User: The target is an HTH cro/C1-type domain-containing protein, possibly just one domain of it: MKNDLKVRRARHELTQSDLAEAVDVSRQTISAIEAGRYNPSLELAFHLAEYFDCSIEDIFEPPLTKEESQS
The starting antibody Fv is: VH: EVQLQQSGPELVKPGASVKISCKASGYTFTKSIMNWVKQSHGKNLEWIGLINPRFDKPRYNQKFKGKATLTVDKSSRTAYMELLSLTSEDSAVYYCARDGPGRIDMDVWGAGTTVTVSS VL: DIQMTQTTSSLSASLGDRVTISCRASQDIENRLHWYQQKPDGTVNLLIFYASRLESGVPSRFSGSGSGTDYSLTISNLEQEDIATYFCQQNYGPPSTFGGGTKLEIK
Where is the site?

Model: It takes in helical residues K6, V7, R8, A10, R11, H12, E50, Y51 and D58, and loop residues D4, E13, D53 and C54. Target residues are unprefixed, H: and L: mark the antibody's heavy and light chains, and numbering is sequential along each chain. All structures, and all verdicts on binding, are computed rather than measured. Each trial is compared with the reference, the best design so far.

User: The starting design has no reliable pose, so its contacts are unknown. Does binding get worse or better with H:R54→F, in CDR-H2?

Model: Worse, most likely. The variant has no reliable pose either, so no contact explains it.

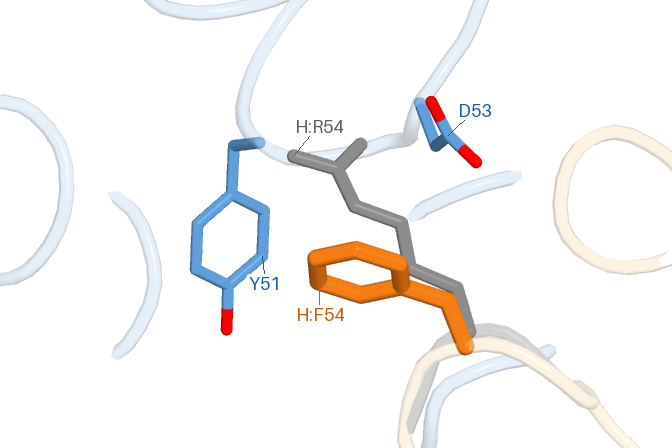
H:R54→F near Y51 and D53, with the old binder overlaid; close-ups show old side chains in gray, new ones in orange and target residues in blue. These views use one predicted model apiece and draw its polar contacts as dashes; the description keeps to bonds found in a majority of the models.

User: I'm tempted to skip H:I33→M, in CDR-H1, where contacts are also unknown. Would I miss a better binder?

Model: No, predicted binding declines. Methionine is more flexible than isoleucine, but with the pose still unsettled, the cause is unclear.

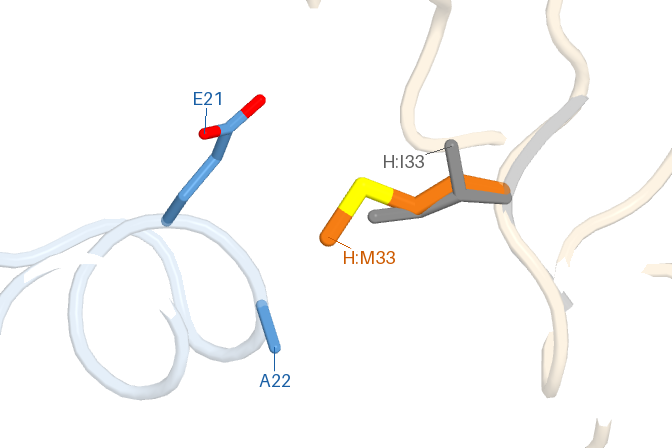
H:I33→M with target E21 and A22, the old binder overlaid on the new pose.

User: I'm planning H:I104→L, in CDR-H3, again without known contacts. What happens to binding?

Model: It is predicted to stay put, and no clear pose emerges. The two side chains are similarly sized and hydrophobic. The starting design remains the reference.

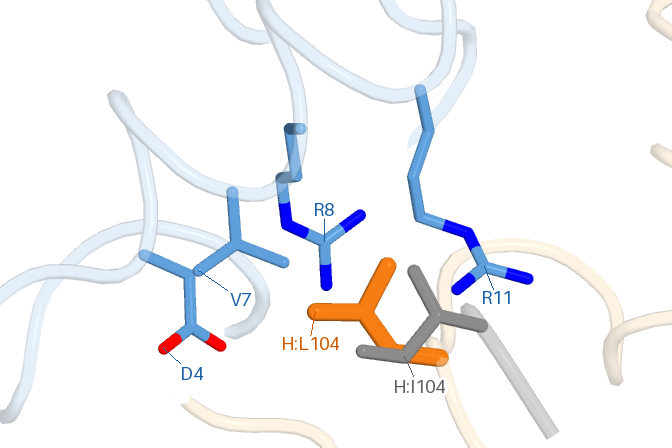
H:I104→L with target D4, V7, R8 and R11.

User: H:N52, in CDR-H2, has no established partner either. Is H:N52→D worse or better?

Model: Better, most likely, and it becomes the reference. A pose now emerges, with H:D52 just grazing H12. So faint a contact explains little, though a negative charge may suit a site rich in arginine.

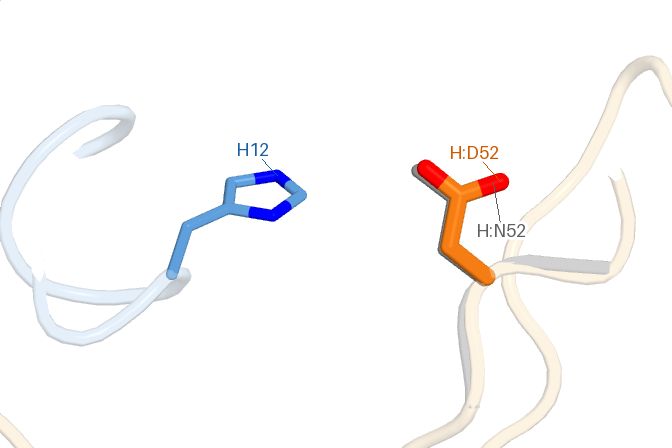
H:N52→D beside target H12, the old binder overlaid on the new pose.

User: H:L50, in CDR-H2, rests against R11. Would dropping H:L50→I mean missing a better binder?

Model: Yes, it is predicted to bind better and is carried forward. Isoleucine also lies against R11, perhaps fitting its aliphatic stem better. The contacts don't show why, since H:I104 leaves R8 and L:R32 loses a hydrogen bond to the N3 backbone.

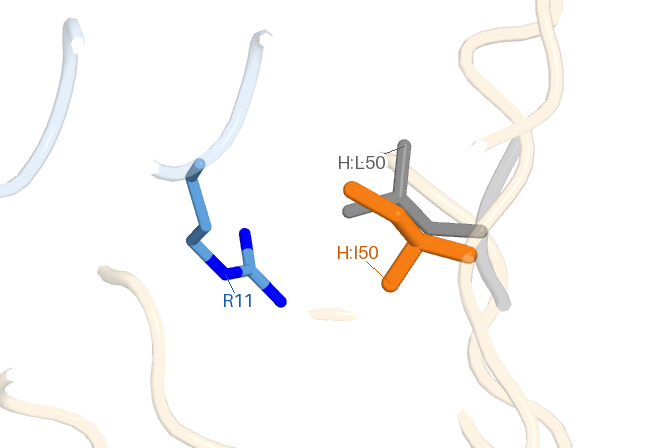
H:L50→I beside target R11.

User: H:R54 now hydrogen-bonds to the Y51 backbone and lies against D53. What happens with H:R54→I?

Model: Predicted binding falls sharply, and the pose becomes uncertain. Like phenylalanine earlier, isoleucine has neither a positive charge nor a side-chain hydrogen-bond donor, which probably matters beside acidic D53.

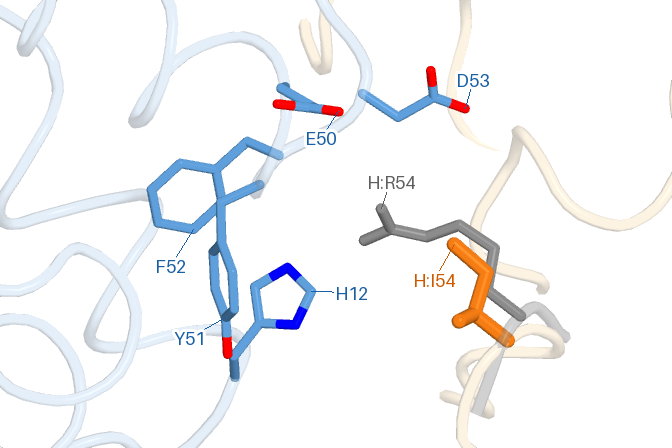
H:R54→I overlaid on the earlier pose, with target H12, E50, Y51, F52 and D53.

User: L:R32, in CDR-L1, forms a salt bridge with D4, while L:N91, in CDR-L3, brushes V7 and R11. Is L:R32→N/L:N91→V worse or better?

Model: Better, most likely, so both mutations join the reference. Each new residue only skims V7 and the salt bridge is gone, but H:I104 regains its contact with R8. Smaller or less polar neighbors may let this helix settle more comfortably, though neither mutation can be credited alone.

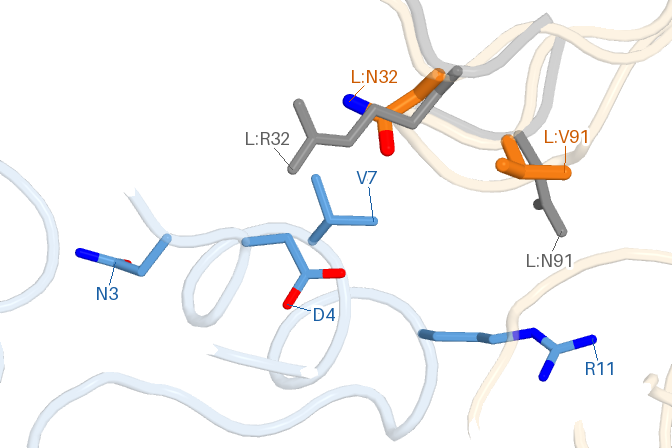
L:R32→N/L:N91→V with target N3, D4, V7 and R11.

User: H:I104 sits against R8 and R11, and L:E30, in CDR-L1, forms a salt bridge with K6. If I pass over H:I104→T/L:E30→R, do I miss an improvement?

Model: No, predicted binding declines steeply, leaving no dependable pose. Threonine offers less hydrophobic surface, and arginine would put a positive charge beside K6. Either or both could be responsible.

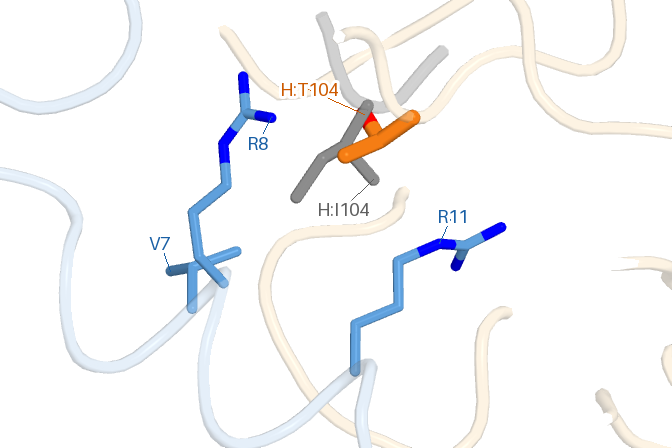
H:I104→T with target V7, R8 and R11.

User: The backbone of H:G102, in CDR-H3, hydrogen-bonds to R8. What does H:G102→D do?

Model: Binding is predicted to decrease greatly, and the pose is no longer clear. Aspartate might seem a natural partner for R8, but the loop may need glycine's flexibility or small size. Nearby D58 could also repel it.

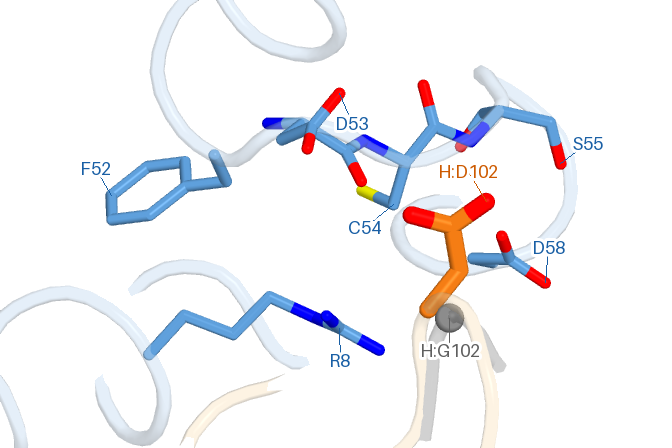
H:G102→D overlaid on the earlier pose, with target R8, F52, D53, C54, S55 and D58.

User: H:R59, in CDR-H2, lies along H12 and E13, with a hydrogen bond to the H12 backbone and a salt bridge to E13. Is H:R59→G worse or better?

Model: Much worse, most likely. Glycine hardly reaches R11 and E13, and L:Y92 loses its hydrogen bond to K6 and its packing against V7. H:I33 and H:I50 pick up H12, and H:R54 bonds to the Y51 backbone, but these apparently cannot replace the arginine's anchoring.

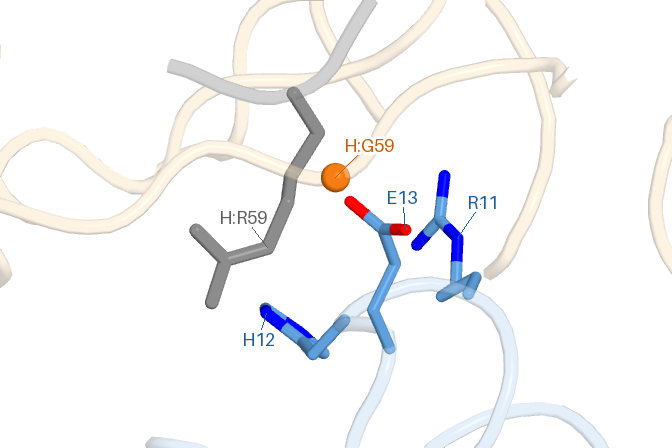
H:R59→G with target R11, H12 and E13.

User: L:P94, in CDR-L3, nestles against A10. Would leaving out L:P94→T cost me a better binder?

Model: No, modelled binding declines. Threonine makes only glancing contact with A10 and R11. Proline's rigid, nonpolar ring probably suits the small alanine and steadies the loop.

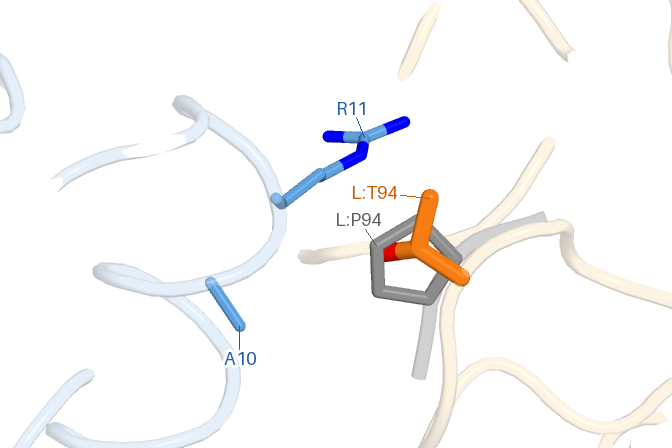
L:P94→T with target A10 and R11.

User: H:I33 lightly touches R11 and H12, and H:D99, in CDR-H3, forms a salt bridge with R11. I'm planning H:I33→D/H:D99→E. What happens?

Model: Expected binding drops a long way, although both new acids form salt bridges with R11. H:N35 loses its hydrogen bond to R11, H:I50 its packing there, and H:K31 its contact with D53. The pair may disturb a pocket that already fits R11.

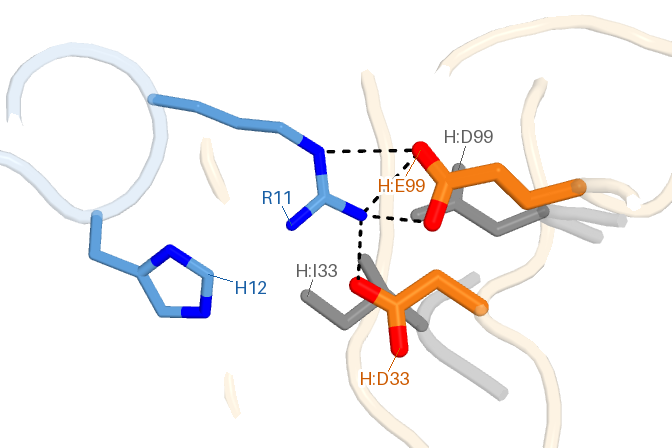
H:I33→D/H:D99→E with target R11 and H12.

User: Take H:G102, with its backbone bond to R8, and H:I104, against R8 and R11. Is H:G102→S/H:I104→F worse or better?

Model: Far worse, most likely, with no trustworthy pose. Both mutations add bulk and might crowd R8, but their effects cannot be separated.

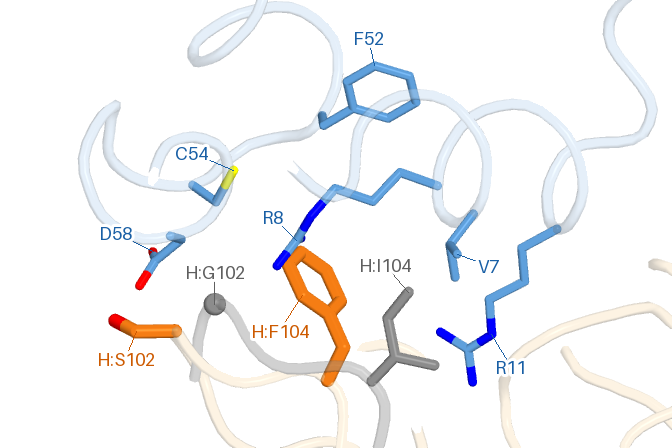
H:G102→S/H:I104→F overlaid on the earlier pose, with target V7, R8, R11, F52, C54 and D58.

User: H:D52 only grazes H12. Would I miss a better binder by skipping the reversal, H:D52→N?

Model: No, predicted binding weakens. Asparagine makes no lasting target contact, and H:K31 no longer rests on D53. Aspartate is thus favored in two backgrounds, perhaps because its charge helps arrange neighboring side chains.

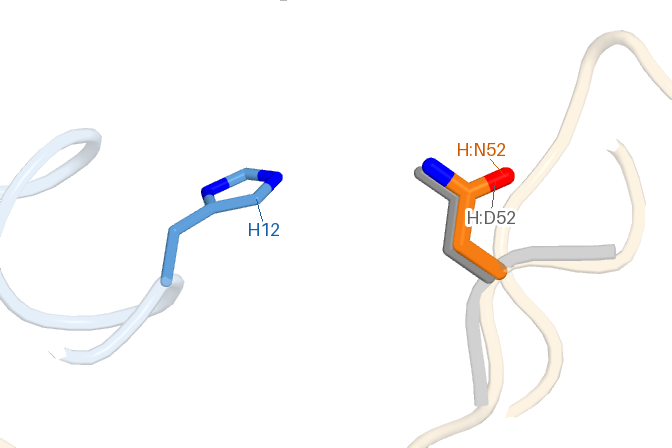
H:D52→N beside target H12.

User: H:I50 lies against R11, and H:I104 against R8 and R11. What happens with H:I50→Q/H:I104→N?

Model: Predicted binding decreases heavily, and no firm pose remains. Polar amides probably cover the arginine stems less well than isoleucines do, though either mutation could dominate.

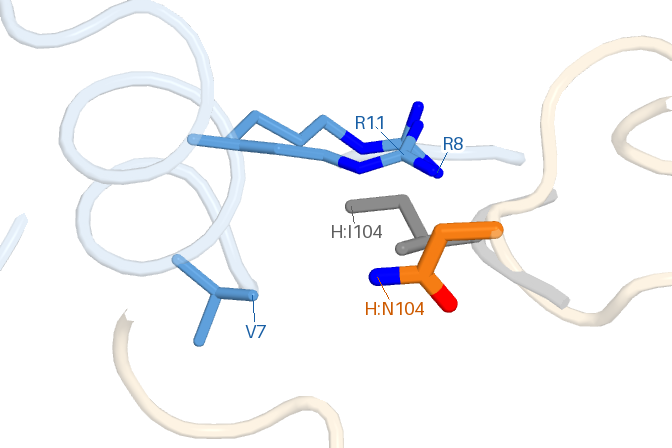
H:I104→N overlaid on the earlier pose, with target V7, R8 and R11.

User: H:R54 rests on D53, and H:G102 bonds to R8 through its backbone. Is H:R54→Y/H:G102→L worse or better?

Model: Much worse, most likely, again without a dependable pose. Losing the charge near D53 and crowding the glycine position are both plausible causes, consistent with earlier trials at each.

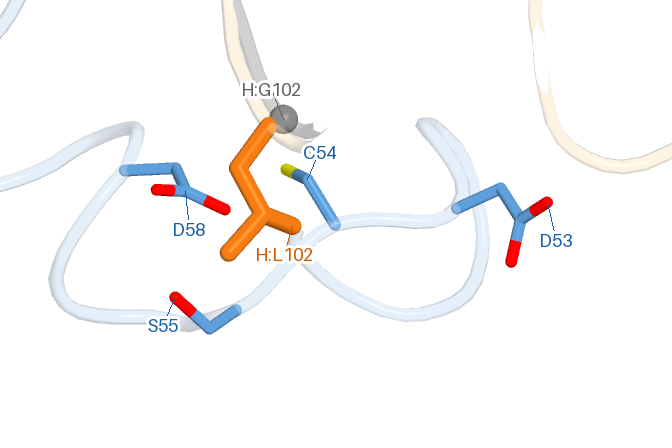
H:G102→L overlaid on the earlier pose, with target D53, C54, S55 and D58.

User: Which design is best overall?

Model: The one carrying H:L50→I/H:N52→D/L:R32→N/L:N91→V. It is predicted to bind far better than the start, with moderate confidence in its interface: VH: EVQLQQSGPELVKPGASVKISCKASGYTFTKSIMNWVKQSHGKNLEWIGIIDPRFDKPRYNQKFKGKATLTVDKSSRTAYMELLSLTSEDSAVYYCARDGPGRIDMDVWGAGTTVTVSS VL: DIQMTQTTSSLSASLGDRVTISCRASQDIENNLHWYQQKPDGTVNLLIFYASRLESGVPSRFSGSGSGTDYSLTISNLEQEDIATYFCQQVYGPPSTFGGGTKLEIK

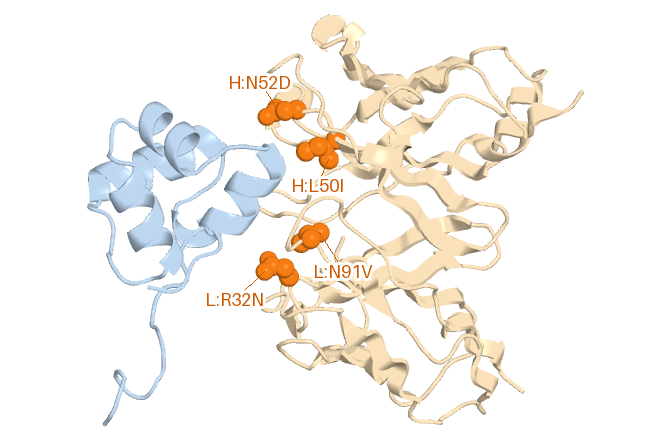
The final complex, with the target pale blue, the binder pale orange and side chains that differ from the start as orange spheres.

User: What does this target want from a binder?

Model: The predictions favor a mixed pocket around R11: a salt bridge from H:D99, a hydrogen bond from H:N35, and branched hydrophobic side chains at H:50 and H:104. The latter also covers R8, which bonds to the backbone of H:G102, best left as glycine.

Around that core, they favor complementary charges, with H:R59 at E13, H:K31 and H:R54 at D53, and L:E30 at K6. L:Y92 covers K6 and V7, and L:P94 meets A10. Aspartate at H:52 and the L:N32/L:V91 pair are preferred despite little direct contact.

They disfavor removing the arginines at H:54 or H:59 and adding a side chain at H:102. Paired mutations also argue, less directly, against polar or aromatic residues at H:104 and more acid around R11, where an extra salt bridge comes at the expense of the surrounding fit.